The target is a DpnD/PcfM-like protein from Butyrivibrio: MATAKVNAKIELQFGDKAINEEQLISMAKNAYGKKDIKNLDIYVKPEESKAYYVVNNDITGNFDL

The starting antibody Fv, numbered sequentially along each chain: VH: DVKLVESGGGLVKLGGSLKLSCAASGFTFSHALMSWVRQTPEKRLELVAVIQAVGGDAYYPDTVKGRFTISRDNAQNTLYLQMSSLKSEDTALYYCARIVYRTGFAMLYWGQGTTLTVSS VL: DVVMTQTPLSLPVSLGDQASISCRSSQSLDNSFRGTSLHWYLQKPGQSPKLLIYKVSNRASGVPDRFSGSGSGTDFTLKISRVEAEDLGVYFCSQSDLPTSTFGGGTKLEIK

Modelled complex:
């Protein structure tokens, strides 16, 4: 028996900030700056006020939260 | 074949400065997550800097923050470590290493290292 | 920072013995998103470190299957089923938590 699909939303709240998934993706795309993204991983580090991204399982960068 | 070759080590007085280089070949350097790792005389391994391929600040642990600067020249396939305000505890063998996503960010490739000795 | 503690510091063995090296982290390394980024390196005498095992149990290219890794949470083990002379050196465990990596203090494998 297949499990029902969950309609989920994620919001990170820390300090005075609230950041959702769509905002994180948009920030990573802007920081990377090219349109050749096939895969995007985002590692959020609230204690550093930064996030790190990996594009296409290869290219890394970071941006401020 | 991936090859990393460090150079520029030597003997430096307390408070001095030195710049290390790492010549890279055998991979797309401009895409690579690069690091410097040092091995102390007690043989402990310590990460001292990380630089991403694209965008954002480099990482430094507190022990070297403000004194060391990692940089890269993608046109020359070269990684650098500028060290200043050197202390006796900076004496170590310095390795250039490539961090690789598919290994879970393990350091898959290492150079042979270059030695920094800090003396009074 | 995540502190990595290795035991023993020195491991004298005879050729053909089984060897076991322990690595403990100061906090859980369980990571549901990317797996557990716990790695093992071997530094043979006079050489640079070389990746041996990545993500707990995956052997790097060219590593013989007498090497195996296991563990979860805070406790990890590297085993060598039959020690050979080329296995001598210092073994380091390490964890990665982008952008950082920390290393254990090392375990010297030496022949009696």
């Amino acid at each position: 028996m297949a499990t029902a699909k969950v309609n989920a939303k994620i919001e990170l709240q820390f300090g005075d900030k609230a950041i959702n998934e769509e905002q994180l993706i948009s920030m990573a795309k802007n920081a990377y700056g090219k349109k050749d993204i096939k895969n995007l991983d985002i590692y959020v580090k609230p204690e550093e006020s930064k996030a790190y991204y990996v594009v296409n399982n290869d290219i890394t960068g970071n941006f401020d939260l | 074949d991936v090859k990393l070759v460090e150079s520029g080590g030597g003997l430096v007085k307390l408070g001095g400065s030195l710049k290390l280089s790492c010549a890279a070949s055998g991979f797309t350097f401009s895409h690579a997550l690069m690091s410097w790792v040092r091995q102390t005389p007690e043989k402990r391994l310590e990460l001292v800097a990380v630089i991403q391929a694209v965008g954002g600040d480099a990482y430094y642990p507190d022990t070297v923050k403000g004194r060391f600067t990692i940089s890269r020249d993608n046109a020359q396939n070269t990684l650098y470590l500028q060290m200043s305000s050197l202390k006796s505890e900076d004496t170590a063998l310095y390795y250039c290493a490539r961090i690789v996503y598919r290994t879970g960010f393990a350091m898959l490739y290492w150079g042979q290292g270059t030695t920094l000795t800090v003396s009074s | 920072d995540v502190v990595m503690t290795q035991t023993p510091l020195s491991l004298p063995v005879s050729l053909g013995d089984q060897a076991s090296i322990s690595c403990r982290s100061s906090q859980s390394l369980d990571n549901s998103f990317r797996g557990t980024s716990l790695h093992w390196y071997l530094q043979k005498p006079g050489q640079s470190p070389k990746l041996l095992i990545y993500k707990v149990s995956n052997r790097a290219s060219g590593v013989p299957d007498r090497f195996s890794g296991s563990g979860s949470g805070t406790d990890f083990t590297l085993k060598i089923s039959r020690v050979e002379a080329e296995d001598l050196g210092v073994y380091f465990c390490s964890q990665s938590d982008l952008p950082t990596s920390t290393f254990g203090g090392g375990t010297k494998l030496e022949i009696k």

All structures and binding effects here are a model's predictions, not measurements.

What does heavy-chain A53L do to the starting design? It is predicted to destabilize the complex greatly. A53, in CDR-H2, forms a backbone hydrogen bond with target T60, whereas the mutant has no reliable binding pose. Leucine may be too bulky where the backbones meet.

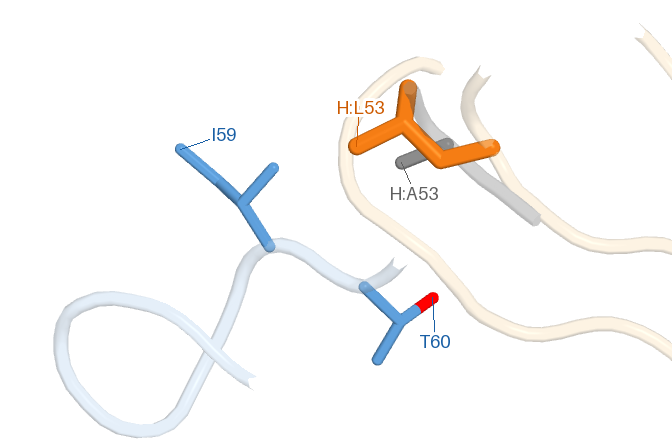
Heavy-chain A53L near target I59 and T60, with the old side chain gray, the new one orange and target residues blue. Here and below, any dashes link polar atoms that lie close in one sampled model; the discussion ignores those that don't recur across predictions.

How do heavy-chain H31I and Q52S fare together? The predicted complex is much less stable. H31, in CDR-H1, hydrogen-bonds to target D58 and rests against D58 and I59, while Q52, in CDR-H2, lies over target T60 and G61 and hydrogen-bonds to N62. The mutant cannot be placed confidently, and either mutation could be responsible.

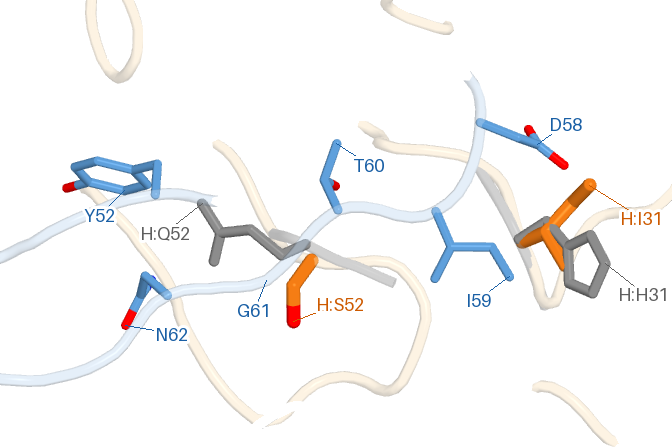
Heavy-chain H31I and Q52S, overlaid on the earlier pose, near target Y52 and D58 through N62.

What about heavy-chain H31L alone? Strong destabilization is predicted, again with an uncertain pose. Like isoleucine, leucine lacks histidine's flat, polar ring, which may suit a site bordered by both charged D58 and nonpolar I59 of the target.

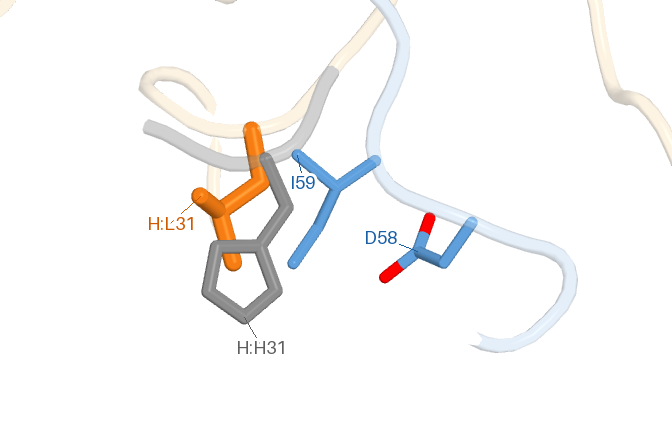
Heavy-chain H31L near target D58 and I59.

What follows from heavy-chain V54Y? The mutation is predicted to destabilize the complex severely. The CDR-H2 valine touches target I59 and pairs its backbone with T60. No convincing pose emerges with tyrosine, whose ring perhaps crowds that pairing.

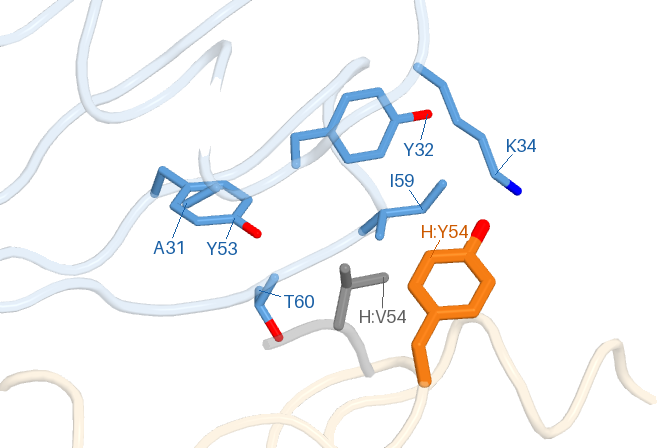
Heavy-chain V54Y, overlaid on the earlier pose, near target A31, Y32, Y53, I59 and T60.

How does heavy-chain Q52F behave with light-chain D97E? The pair is predicted to stabilize the complex and becomes the working design. Phenylalanine gives up the hydrogen bond to target N62, but still covers T60 and G61 and adds contact with target Y52. In CDR-L3, glutamate preserves aspartate's salt bridge to target K45. The added aromatic packing is a plausible cause, though neither mutation is tested alone.

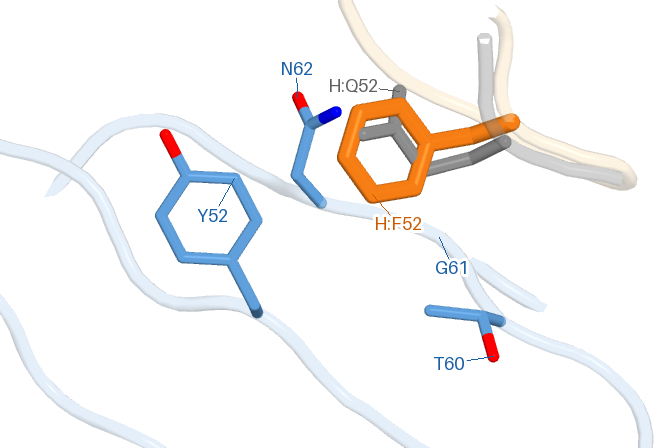
Heavy-chain Q52F near target Y52, T60, G61 and N62.

What happens when this working design receives heavy-chain D57P? Predicted stability falls sharply. Proline in CDR-H2 keeps the backbone hydrogen bond to target N62 and removes a like charge near D64, but forfeits the salt bridge to K50. Heavy-chain V54 also loses a backbone hydrogen bond to target Y53. The salt bridge seems to outweigh the repulsion, and proline may also strain the loop.

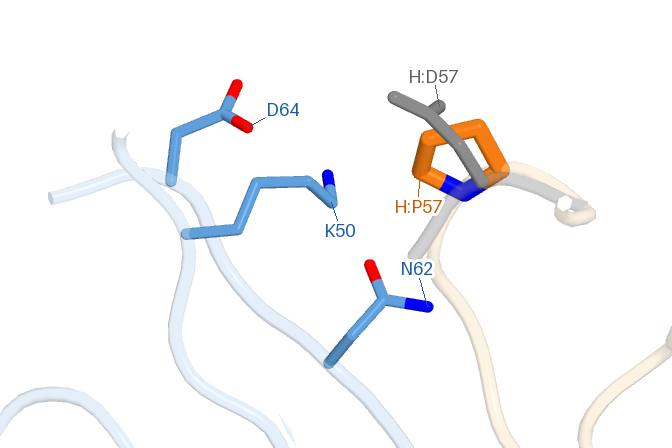
Heavy-chain D57P near target K50, N62 and D64.

What is the effect of heavy-chain G55L with G56Q? They are predicted to destabilize the complex substantially. Both CDR-H2 glycines form backbone hydrogen bonds with target N62. Leucine only grazes target A31 and N62, glutamine makes no lasting contact, and heavy-chain V54 and D57 lose contacts too. The turn probably needs glycine's conformational freedom at one or both positions.

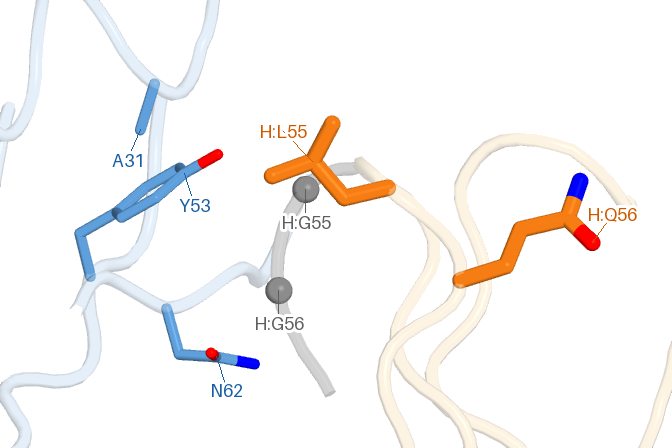
Heavy-chain G55L and G56Q near target A31, Y53 and N62.

How does light-chain R34H compare? It is predicted to destabilize the complex. The CDR-L1 arginine forms a salt bridge with target D41, while the shorter, mostly neutral histidine instead packs against and hydrogen-bonds to target Y43. This appears a poor trade, and some CDR-H2 contacts also disappear.

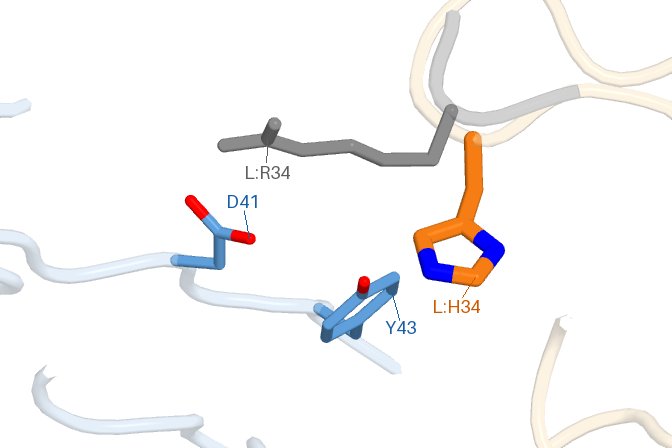
Light-chain R34H near target D41 and Y43.

What comes of heavy-chain A53P with light-chain P99R? The model predicts a far less stable complex and settles on no pose. Proline at heavy-chain 53 has no amide hydrogen, which could upset the pairing with target T60. Arginine replaces a CDR-L3 proline that sits against target Y52. Their separate effects are unknown.

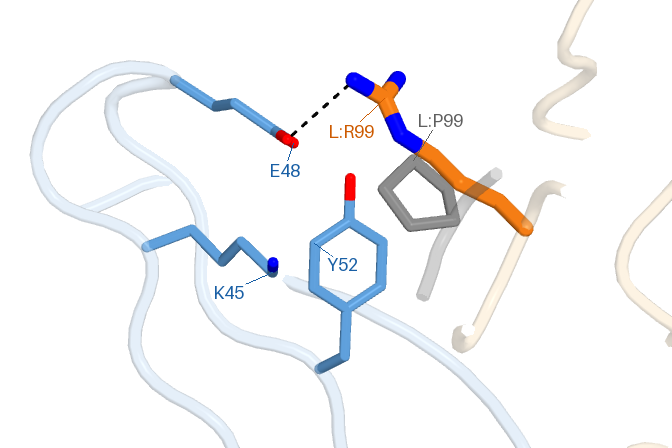
Light-chain P99R near target K45, E48 and Y52.

What do heavy-chain Y101F and light-chain P99F do together? They are predicted to destabilize the complex. In CDR-H3, F101 still packs against target V54 and N57 but lacks the hydroxyl that bonded to D41. Light-chain F99 touches target Y52, as proline does. Heavy-chain H31, A53 and V54 lose hydrogen bonds, suggesting a shifted fit that neither mutation can be singled out for here.

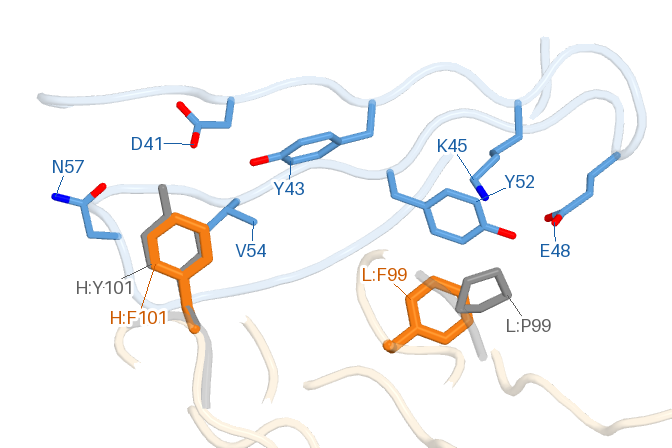
Heavy-chain Y101F and light-chain P99F near target D41, Y43, K45, E48, Y52, V54 and N57.

Where does light-chain R34I leave the complex? It comes out less stable in the prediction. Isoleucine merely brushes target Y43, and the same CDR-H2 contacts vanish as with histidine. Both replacements give up the salt bridge to target D41, which argues for a long, positive side chain.

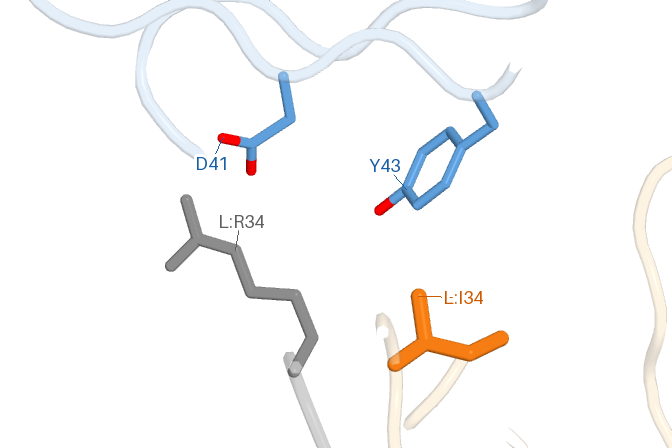
Light-chain R34I near target D41 and Y43.

What if heavy-chain Y101F is paired with light-chain E97N? This mutant is predicted to stabilize the complex and is the new working design. F101 again keeps its packing on target V54 and N57 without bonding to D41, while asparagine turns the salt bridge with target K45 into a hydrogen bond. These contacts do not explain the gain. Since Y101F is tolerated here, P99F is the likelier source of the earlier setback.

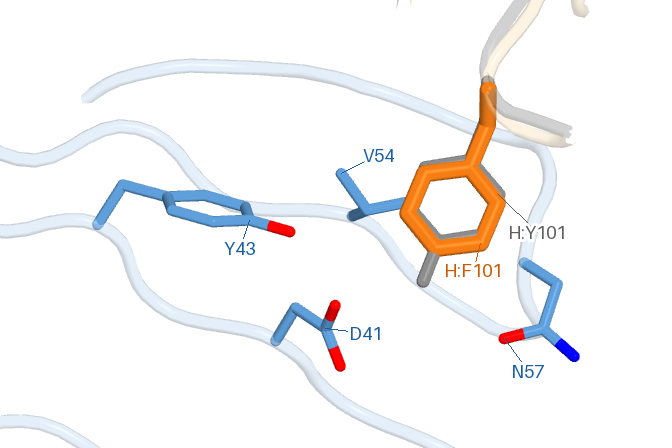
Heavy-chain Y101F near target D41, Y43, V54 and N57.

How do heavy-chain F101W and F105A change things? A large loss of stability is predicted. Tryptophan adds contact with target Y43, but alanine abandons the packing of F105 against target Y43 and V54. Heavy-chain V54 also loses its backbone pairing with target T60. One larger ring apparently cannot replace two well-placed ones in CDR-H3, although the mutations are not separated.

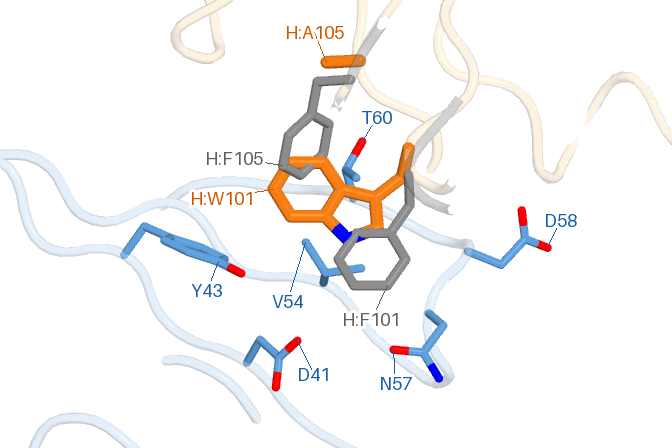
Heavy-chain F101W and F105A near target D41, Y43, V54, N57, D58 and T60.

What does heavy-chain F52D bring? It is predicted to destabilize the complex greatly. In the working design, phenylalanine covers target Y52, T60, G61 and N62. Aspartate gains hydrogen bonds to T60 and N62 but no longer reaches Y52. Those bonds probably cannot repay the lost ring and the cost of partly burying a charge.

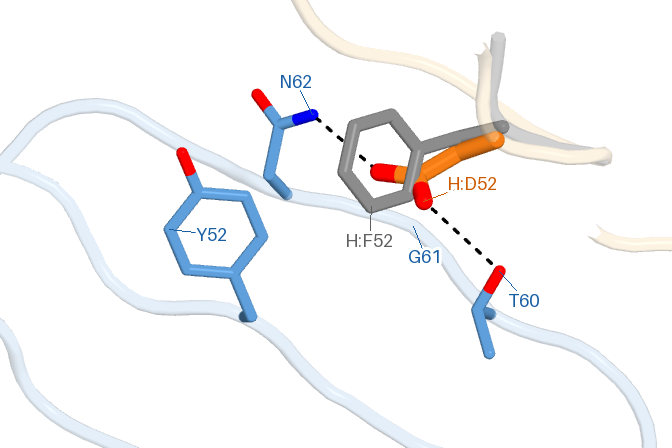
Heavy-chain F52D near target Y52, T60, G61 and N62.

How does heavy-chain D57L fare? The modelled complex is far less stable. Leucine rests against target N62 but loses both the backbone hydrogen bond to it and the salt bridge to K50, and neighboring CDR-H2 contacts go too. As with proline, relief from target D64 seems not to compensate for losing K50.

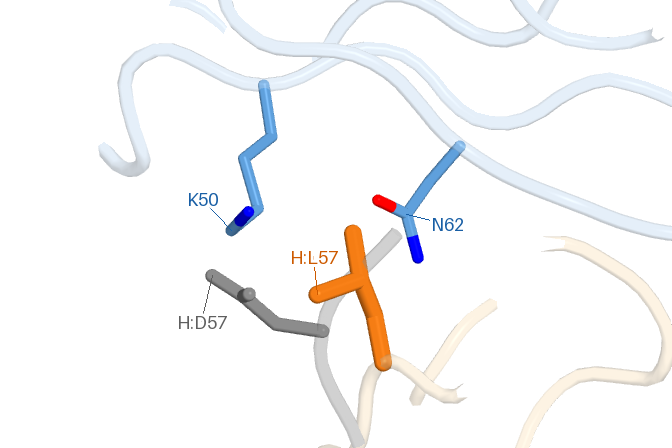
Heavy-chain D57L near target K50 and N62.

What is the result of light-chain L98Y? It is predicted to stabilize the complex, so it joins the working design. Tyrosine retains leucine's backbone hydrogen bond to target K45 and its contact with Y52, adds packing against target Y43, V54 and T60, and hydrogen-bonds to the Y53 backbone. Light-chain F33 now meets target D41 and Y43, though a few CDR-H2 contacts are lost. The ring likely fills space that leucine leaves open, with its hydroxyl as an anchor.

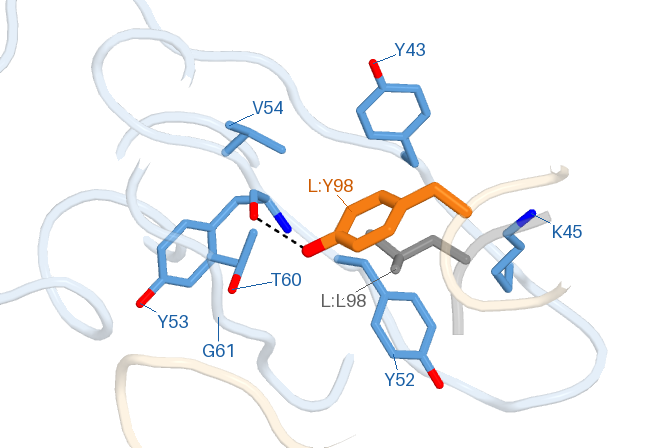
Light-chain L98Y near target Y43, K45, Y52, Y53, V54, T60 and G61.

What happens with heavy-chain T28D and F52M? Together they are predicted to destabilize the complex strongly. Neither threonine nor aspartate at this CDR-H1 position has a persistent target contact. Methionine still touches target Y52, T60 and G61 but misses N62, and heavy-chain V54 loses contact with target Y32. A flexible chain may cover this surface less well than a flat ring, but T28D could contribute.

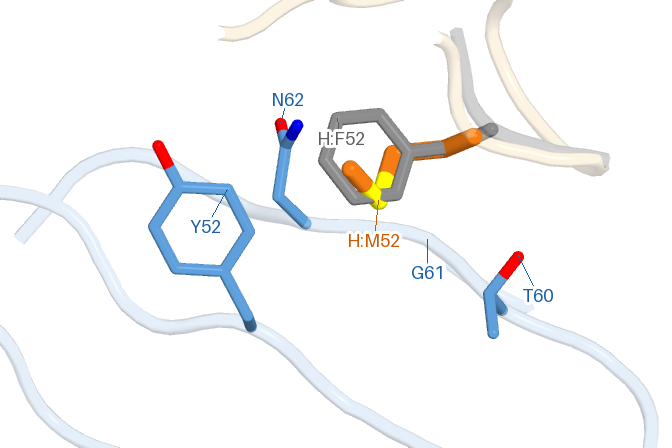
Heavy-chain F52M near target Y52, T60, G61 and N62.

The best design carries heavy-chain Q52F and Y101F with light-chain D97N and L98Y. It is predicted, with a confident interface, to form a much more stable complex than the starting design: VH: DVKLVESGGGLVKLGGSLKLSCAASGFTFSHALMSWVRQTPEKRLELVAVIFAVGGDAYYPDTVKGRFTISRDNAQNTLYLQMSSLKSEDTALYYCARIVFRTGFAMLYWGQGTTLTVSS VL: DVVMTQTPLSLPVSLGDQASISCRSSQSLDNSFRGTSLHWYLQKPGQSPKLLIYKVSNRASGVPDRFSGSGSGTDFTLKISRVEAEDLGVYFCSQSNYPTSTFGGGTKLEIK

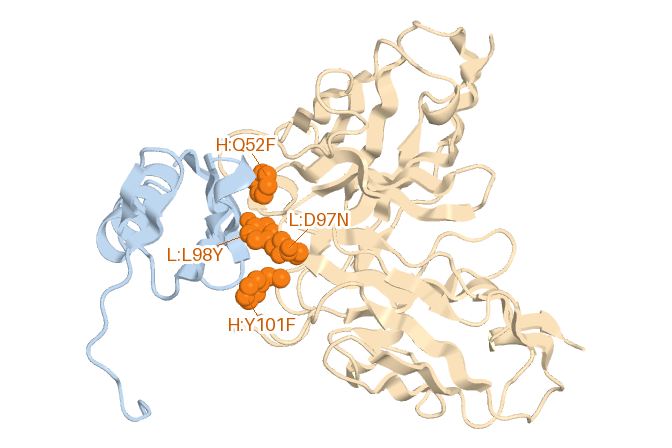
The final complex, with the target pale blue, the binder pale orange and side chains that differ from the start as orange spheres.

For this target, the predictions favor aromatic side chains over its exposed strands: phenylalanine at heavy-chain 52 against target Y52 and T60 through N62, phenylalanines at heavy-chain 101 and 105 around target V54, and tyrosine at light-chain 98 reaching from target Y43 to T60. They also favor two salt bridges, heavy-chain D57 to target K50 and light-chain R34 to target D41, whereas a neutral hydrogen bond from light-chain 97 appears sufficient for target K45.

The predictions also favor retaining heavy-chain H31 beside target I59, light-chain P99 against target Y52, and the compact heavy-chain A53, V54, G55 and G56 along target T60 through N62. They argue against adding bulk to that CDR-H2 turn, putting an acid at heavy-chain 52, or trading either salt bridge for nonpolar contact.